# Nanobody mutations against a Bacillota Ig-like domain

An arginine follows a run of hydrophobic residues along one strand of the target, an Ig-like domain-containing protein from Bacillota. Its side chain offers a binder both a positive charge and a long stem to rest against. The binder here is a nanobody (VHH).

Target sequence: MIYSGDTVRLKCHFKSLNGQSVDPTNPTLTTYDTDQTQIEQINLDDTNKEDVGVYFVDYQVPDDKQKIIFEFRGEHNSNPIVVRDSLEIKFN

Starting nanobody: DVQLVESGGGLVQPGGSLRLSCVASGFTISDHGMGWVRQAPGKGLEWVSYIFWLGLLWYADSVEGRFAISRDNAKNTLYLQMNRLKPEDTAVYYCAKEYSDLDDGSLEGKLIAGQGTQVTVSS

Computed backbone of the complex, before any changes:
Amino acid sequence: MIYSGDTVRLKCHFKSLNGQSVDPTNPTLTTYDTDQTQIEQINLDDTNKEDVGVYFVDYQVPDDKQKIIFEFRGEHNSNPIVVRDSLEIKFN
Amino acid sequence: DVQLVESGGGLVQPGGSLRLSCVASGFTISDHGMGWVRQAPGKGLEWVSYIFWLGLLWYADSVEGRFAISRDNAKNTLYLQMNRLKPEDTAVYYCAKEYSDLDDGSLEGKLIAGQGTQVTVSS
């Protein structure tokens, strides 16, 4: 259960089409409102990295949304890697 | 159940055209990232083209300007128009739906793909 104002660790494992852990080029996290409006885009670097292909963002959820969509994106050998899911947010 | 059924492959001469179709069931294609992946003989999988869930299009450099991805939401069908085909385009082409799953506490992208359709470009 995620509440407004919480900080949540969003975590992604970038893998190639063949399932190997890979460090993507230009990794980002983008968040959207449910009306598809971008809320925020964060460029990821080594401070967001736990291991080969494993990236995270300690993300402070907005206090005026009940649902957001988040998308990790990167490239490996010119191939896109996209991981997208939603986050439900409750008021206190 | 999610199913993807590819069709439209065949034998074609260099310079020819083919249109691949992928009929989806069990989900709405406009709600997801969708694309085409191919595997040439003895090679690994590679992305050919992709539609992001917000409609942005992506193409591999090797097909840019020759292939066009599209979808018909009313028919829940994804297409790949392939023009000016070359022998190096010979491959099994798979329609793929992107989805996210948890792996060791991390979110990871995974694919559901159909059985594939063979494209052979040969004199």
């Amino acid at each position: 259960m995620i509440y407004s104002g919480d900080t949540v660790r969003l975590k992604c494992h970038f893998k190639s089409l063949n399932g190997q852990s890979v460090d993507p080029t230009n990794p980002t996290l983008t968040t959207y409102d449910t009306d598809q409006t971008q809320i925020e885009q964060i460029n990821l670097d080594d401070t967001n990295k736990e291991d080969v292909g494993v990236y995270f963002v300690d993300y402070q959820v907005p206090d005026d949304k009940q649902k957001i969509i988040f998308e990790f994106r990167g490239e490996h050998n010119s191939n896109p890697i996209v991981v997208r899911d939603s986050l439900e947010i409750k008021f206190n | 159940d999610v199913q993807l059924v590819e069709s439209g492959g065949g034998l074609v001469q260099p310079g020819g055209s083919l249109r691949l179709s992928c009929v989806a069931s069990g989900f709405t294609i406009s709600d997801h990232g969708m694309g085409w992946v191919r595997q040439a003989p003895g090679k690994g999988l590679e992305w050919v083209s992709y539609i992001f869930w917000l409609g942005l299009l992506w193409y591999a450099d090797s097909v840019e300007g020759r292939f066009a991805i599209s979808r018909d939401n009313a028919k829940n069908t994804l297409y790949l128009q392939m023009n000016r085909l070359k022998p190096e385009d010979t491959a099994v082409y798979y329609c793929a739906k992107e989805y996210s799953d948890l792996d060791d506490g991390s979110l990871e992208g995974k694919l559901i793909a159909g059985q594939g359709t063979q494209v052979t470009v040969s004199s």

Residues are numbered sequentially along each chain, not by an antibody scheme. Every structure is a computer prediction, and every outcome is calculated from the modelled interface rather than measured.

In the starting model, binder Trp53 lies against that arginine, target Arg84, while binder Phe52 meets target Arg73 and Val82. The nanobody's CDR3 loop runs beside the target from Lys11 to Lys15. Each candidate is made from the incumbent, the best design so far.

## 1. G33A+F52W

G33A+F52W is predicted to be harmful, so the starting design remains the incumbent. Binder Gly33 only grazes target Arg84, and binder Phe52 rests on target Arg73 and Val82. With both enlarged, the nanobody cannot be placed reliably. Crowding is plausible, but neither mutation can be singled out.

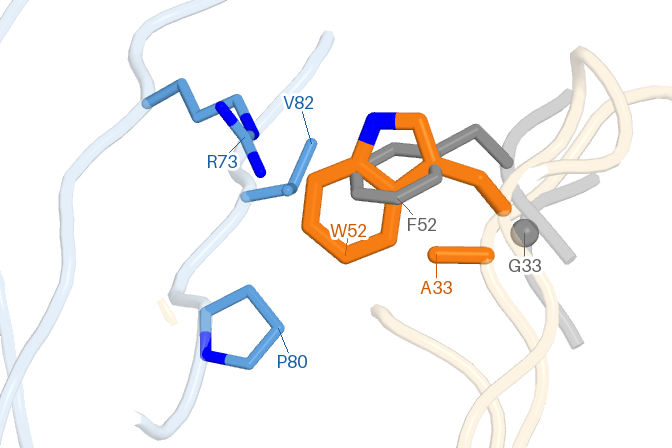
G33A+F52W near target Arg73, Pro80 and Val82, with old side chains in gray, new ones in orange and target residues in blue. In every panel, a dashed line is a polar contact in that particular model; the discussion ignores those that don't recur across predictions.

## 2. G109P

G109P is predicted to be helpful and is carried forward. The binder's glycine scarcely reaches target Val82 and Val83, whereas proline sits against target Ile81 and Val83. Its ring probably suits this nonpolar patch and may stiffen the loop. Binder Ser100 also gains contact with target Val83, while binder Asp103 loses its salt bridge to target Lys15.

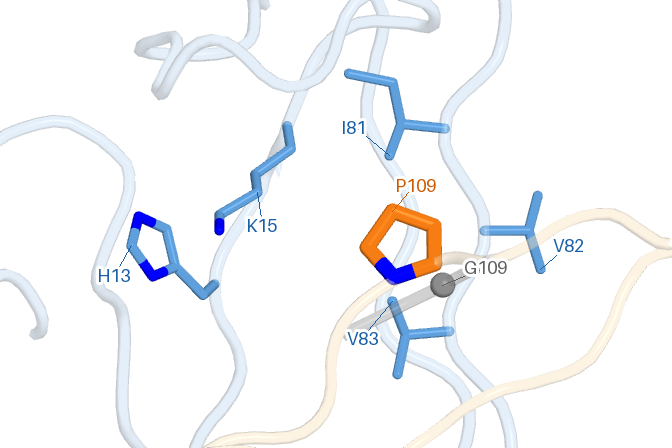
G109P beside target His13, Lys15, Ile81, Val82 and Val83.

## 3. W53P+P109G

W53P+P109G is predicted to be very harmful and is dropped. In the incumbent, binder Trp53 touches target Tyr32, Gln36, Ile69 and Arg84 and hydrogen-bonds to target Glu71. The candidate yields no trustworthy complex. P109G merely restores the starting glycine, so the collapse points to W53P, which removes a broad aromatic surface and constrains the backbone.

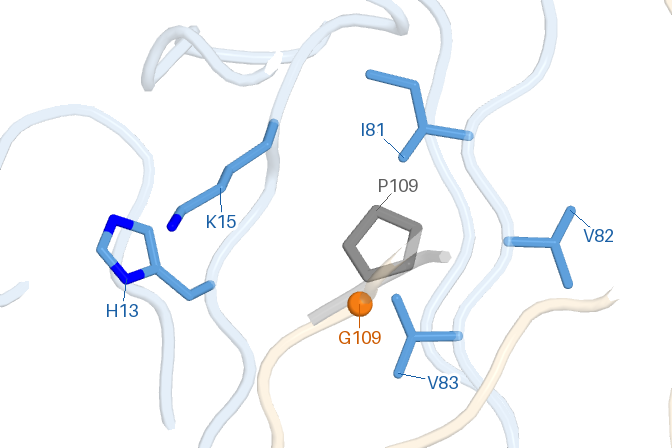
P109G with target His13, Lys15, Ile81, Val82 and Val83.

## 4. L107P

For L107P the predicted effect is severely harmful, and leucine stays. Binder Leu107 pairs its backbone with those of target Lys11 and His13, and contacts target Cys12, Phe70, Val83 and Asp85. Proline lacks an amide hydrogen and leucine's reach, so it could spoil both the pairing and the packing. No dependable arrangement emerges.

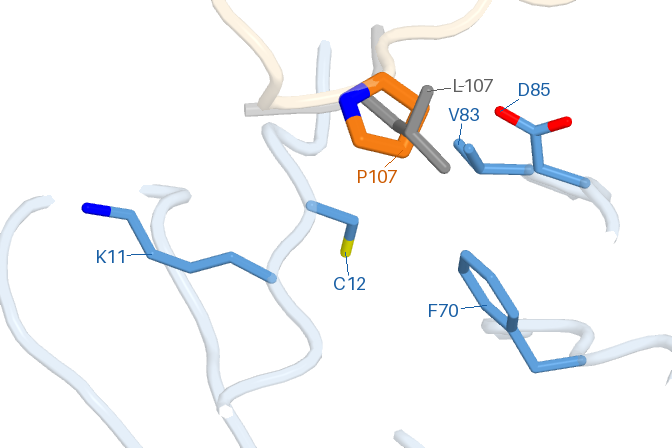
L107P among target Lys11, Cys12, Phe70, Val83 and Asp85.

## 5. W53E+L56K

W53E+L56K is set aside, predicted to be very harmful. The model no longer settles on a binding geometry. Glutamate cannot match binder Trp53's coverage of target Tyr32 and Ile69. Lysine puts a positive charge where binder Leu56 skims target Arg73, inviting repulsion. Either mutation, or both, may be responsible.

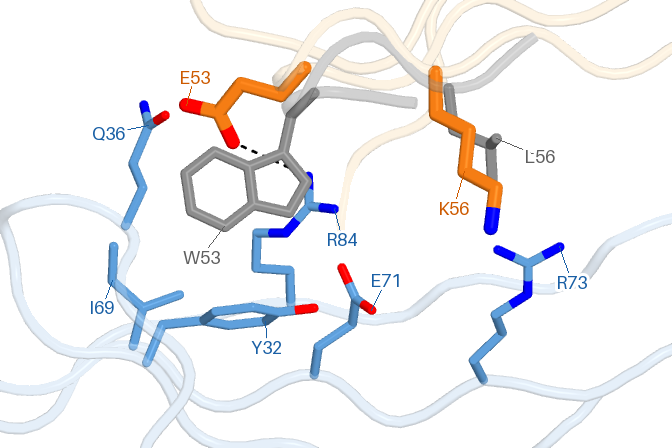
W53E+L56K with target Tyr32, Gln36, Ile69, Glu71, Arg73 and Arg84.

## 6. L56E

Predicted to be helpful, L56E joins G109P in the incumbent. Leucine's marginal contact with target Arg73 becomes a salt bridge. A polar partner for that arginine likely explains the gain, which comes even though binder Ser100 loses contact with target Val83.

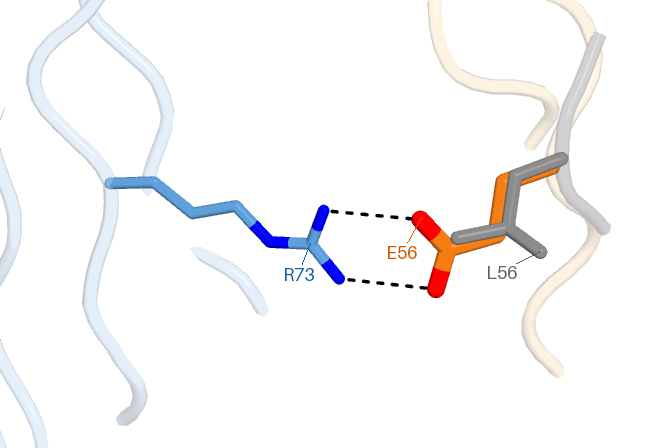
L56E next to target Arg73.

## 7. G33W

G33W is predicted to be strongly harmful, and glycine is retained. Where glycine just brushes target Arg84, tryptophan lies against target Val82. Binder Tyr50 gains contact with target Pro80, and binder Leu111 leaves target Leu17. These contacts do not explain so large a drop, though the bulky ring may strain the surrounding fit.

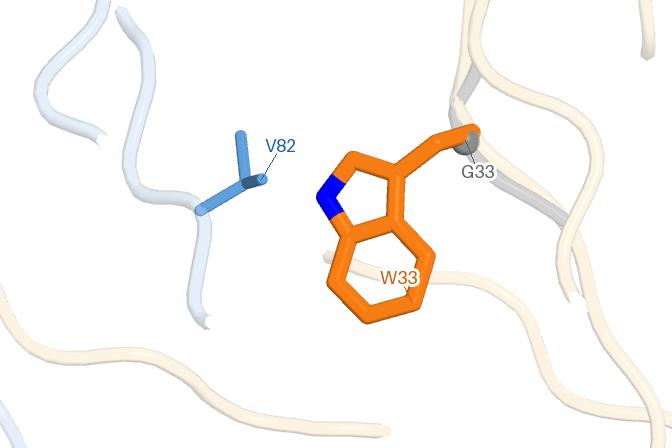
G33W beside target Val82.

## 8. W58Y

W58Y is predicted to be harmless but brings no gain, leaving the incumbent unchanged. Both rings hydrogen-bond to the backbone of target Ser78 and cover target Pro80, while other packing shifts from target Asn79 to Ser78. Binder Leu45 adds a backbone hydrogen bond to target Asn18, and binder Ser100 regains target Val83. Either aromatic appears to suit this spot.

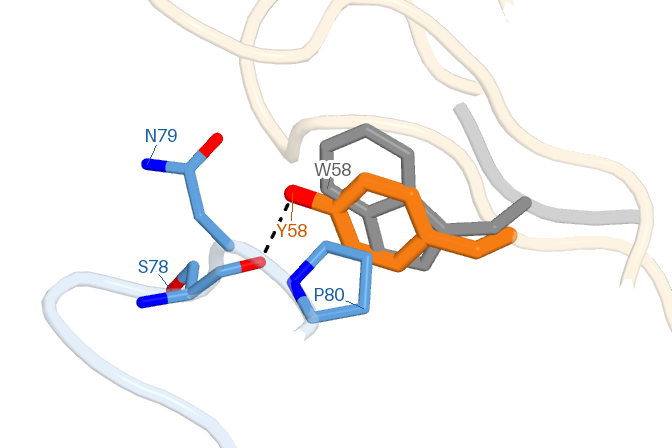
W58Y alongside target Ser78, Asn79 and Pro80.

## 9. L54K

L54K comes out as harmful in the prediction and is not kept. Like binder Leu54, lysine leans on target Tyr32 and Gln36, and it adds a hydrogen bond to the latter's backbone. The contacts alone do not account for the loss. Partly shielding a charge from water may cost more than the bond returns.

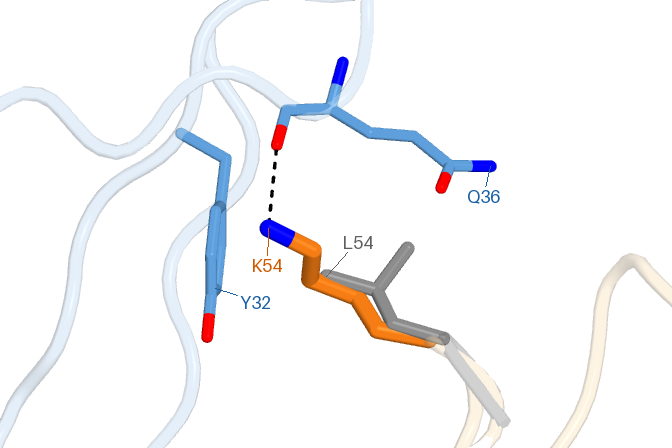
L54K near target Tyr32 and Gln36.

## 10. S100Q

S100Q is predicted to be neutral, so serine stays. Binder Ser100's hydrogen bond to the backbone of target Arg84 gives way to glutamine packing against target Val83. Binder Leu107 also loses target Asp85, and binder Leu111 loses target Leu17. The new packing may roughly offset these losses.

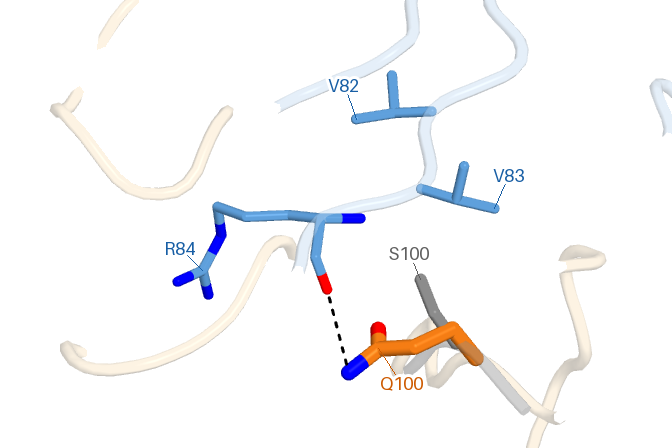
S100Q by target Val82, Val83 and Arg84.

## 11. S106T

The prediction for S106T is harmless, with no advantage over the incumbent, which stands. Threonine keeps serine's contacts with target Lys11 and Cys12 and extends to target His13. There seems to be room for the extra methyl group, but little reward for it.

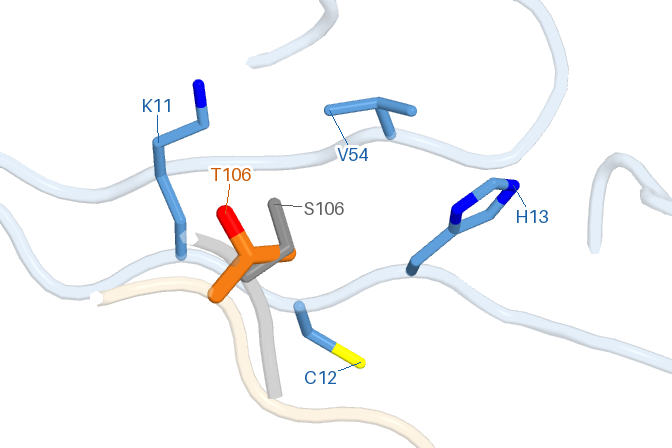
S106T with target Lys11, Cys12, His13 and Val54.

## 12. E98L

E98L is predicted to make little difference and is not adopted. Binder Glu98 rests against target Val82, while leucine finds no consistent partner on the target. Binder Ser100 picks up target Val83, but binder Trp47 and Leu111 lose target Asn79 and Leu17, respectively. The glutamate apparently contributes little in this incumbent.

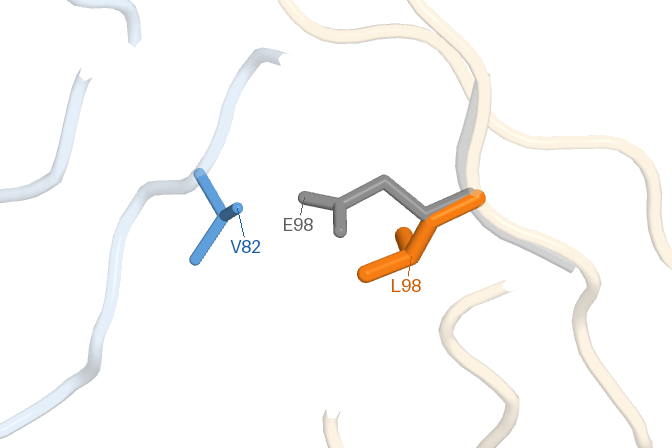
E98L near target Val82.

## 13. H32E+L111F

Together, H32E+L111F are predicted to be harmless, without displacing the incumbent. Binder His32 hardly reaches target Arg84, whereas glutamate forms a salt bridge with it. Phenylalanine preserves binder Leu111's contact with target Leu17, and binder Trp47 adds a backbone hydrogen bond to target Asn79. The contacts leave the lack of improvement unexplained.

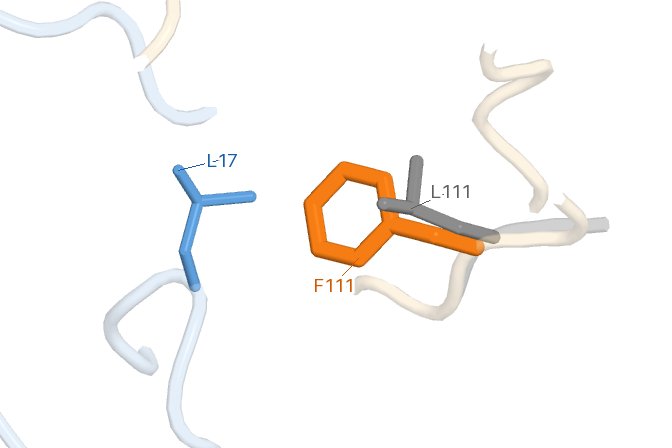
L111F beside target Leu17.

## 14. H32K+W53Q

H32K+W53Q is predicted to be highly harmful and is discarded. The nanobody's position on the target becomes uncertain. Glutamine lacks the ring that binder Trp53 spreads across target Tyr32, Gln36, Ile69 and Arg84, and lysine in place of binder His32 may repel that arginine. This fits the other Trp53 replacements, although the two mutations are not separated here.

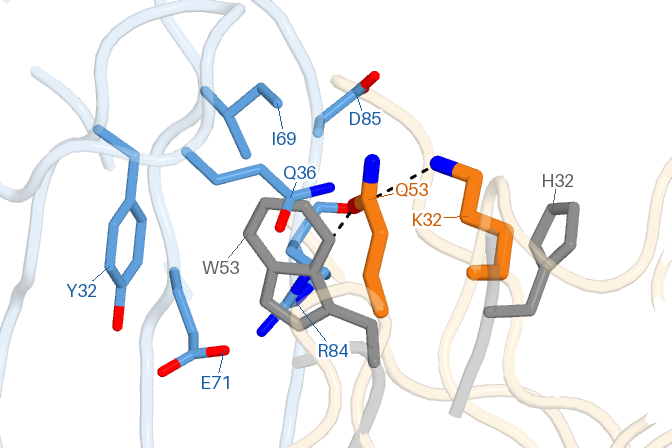
H32K+W53Q among target Tyr32, Gln36, Ile69, Glu71, Arg84 and Asp85.

## 15. E56Q+L111P

E56Q+L111P is predicted to be helpful, and this candidate becomes the incumbent. At binder position 56, the salt bridge to target Arg73 becomes a hydrogen bond. Binder Pro111 retains only a trace of leucine's contact with target Leu17, which binder Val37 now meets. Binder Trp47 gains a backbone hydrogen bond to target Asn79.

On the other side of the balance, binder Ser106 loses target Cys12, and binder Glu98 approaches the like-charged target Glu71. The interface may be settling into a better overall fit, but neither mutation can take the credit alone.

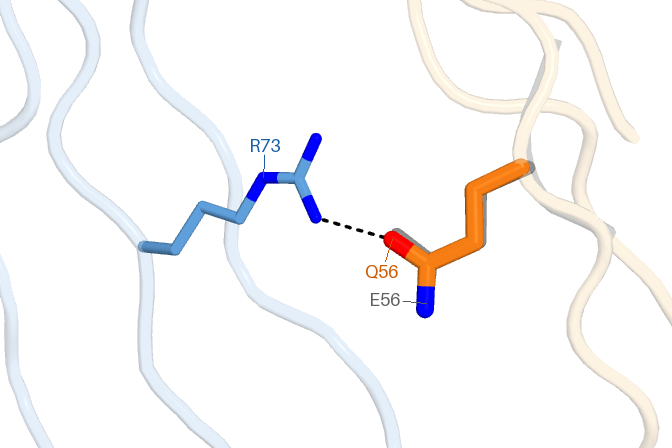
E56Q next to target Arg73.

## 16. Y50W

With Y50W the predicted effect is harmful, so tyrosine remains. Binder Tyr50 sits on target Val82, but tryptophan holds no stable contact with the target. Binder Trp47 loses both its backbone hydrogen bond to target Asn79 and its packing against target Pro80. The larger ring may disturb its neighbours, outweighing any relief as binder Glu98 moves away from target Glu71.

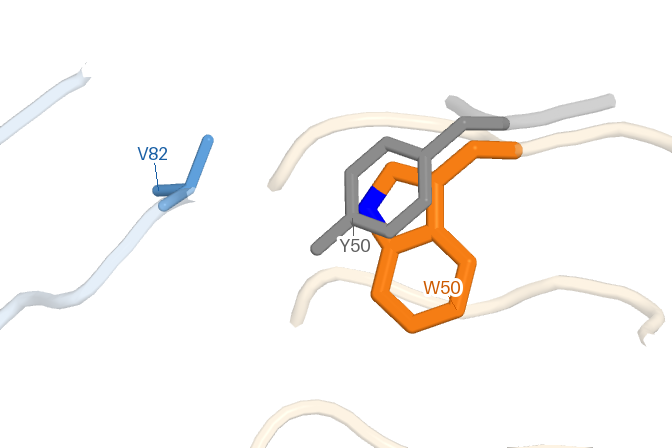
Y50W near target Val82.

## 17. F52Y

F52Y is predicted to be harmless, about level with the incumbent, and is not carried forward. Tyrosine keeps binder Phe52's contacts with target Arg73 and Val82 but gives up target Pro80. The shared six-membered ring probably does most of the work.

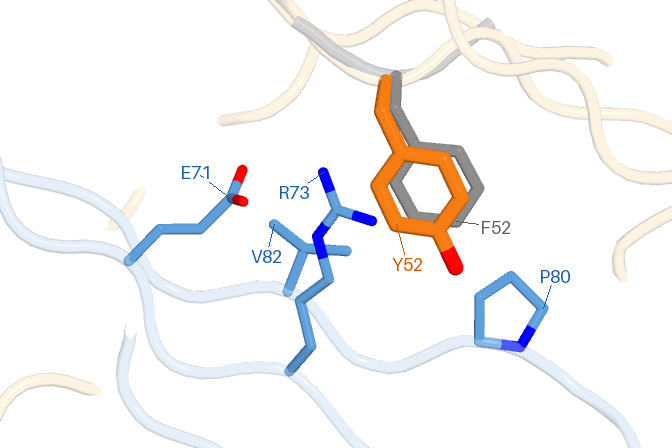
F52Y with target Glu71, Arg73, Pro80 and Val82.

## The final incumbent

The best design is candidate 15, which differs from the start by L56Q+G109P+L111P. It is predicted to be far better than the starting nanobody, and its interface is modelled with confidence.

Final nanobody: DVQLVESGGGLVQPGGSLRLSCVASGFTISDHGMGWVRQAPGKGLEWVSYIFWLGQLWYADSVEGRFAISRDNAKNTLYLQMNRLKPEDTAVYYCAKEYSDLDDGSLEPKPIAGQGTQVTVSS

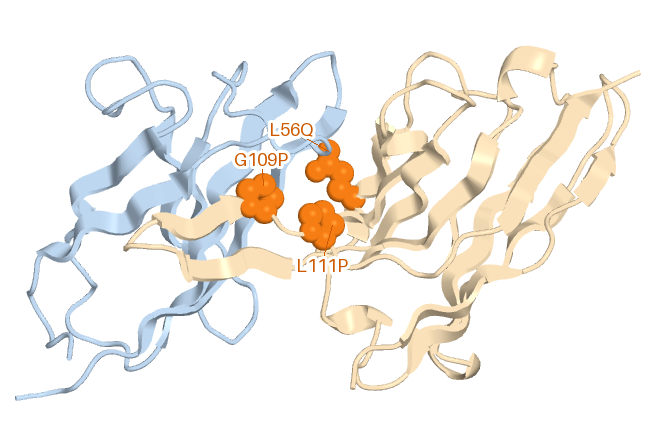
The whole final complex, with the target in pale blue, the binder in pale orange and side chains that differ from the start as orange spheres.

## What this target wants from a binder

The predictions favor nonpolar cover for the target strand from Pro80 to Arg84, combined with backbone pairing at target Lys11 and His13. Binder Leu107 supplies that pairing while reaching target Phe70 and Val83, and binder Pro109 covers target Ile81 and Val83. Binder Tyr50 and Phe52 present medium-sized rings to target Val82, with tyrosine also acceptable at 52. Around target Tyr32, the favored binder residues are a broad tryptophan at 53 and an uncharged leucine at 54.

Target Arg73 appears to prefer a polar partner at binder position 56, either glutamate or, alongside Pro111, glutamine. Binder Trp47 and an aromatic at 58 cover target Pro80. Binder positions 98, 100 and 106 tolerate the mutations tried.

The predictions disfavor losing the binder's Trp53, or giving it proline at 107, lysine at 54 or tryptophan at 33 or 50. Enlarging binder positions 33 and 52 together also fares poorly. An added hydrogen bond or salt bridge does not by itself promise stronger predicted binding, so each is best judged together with the packing around it.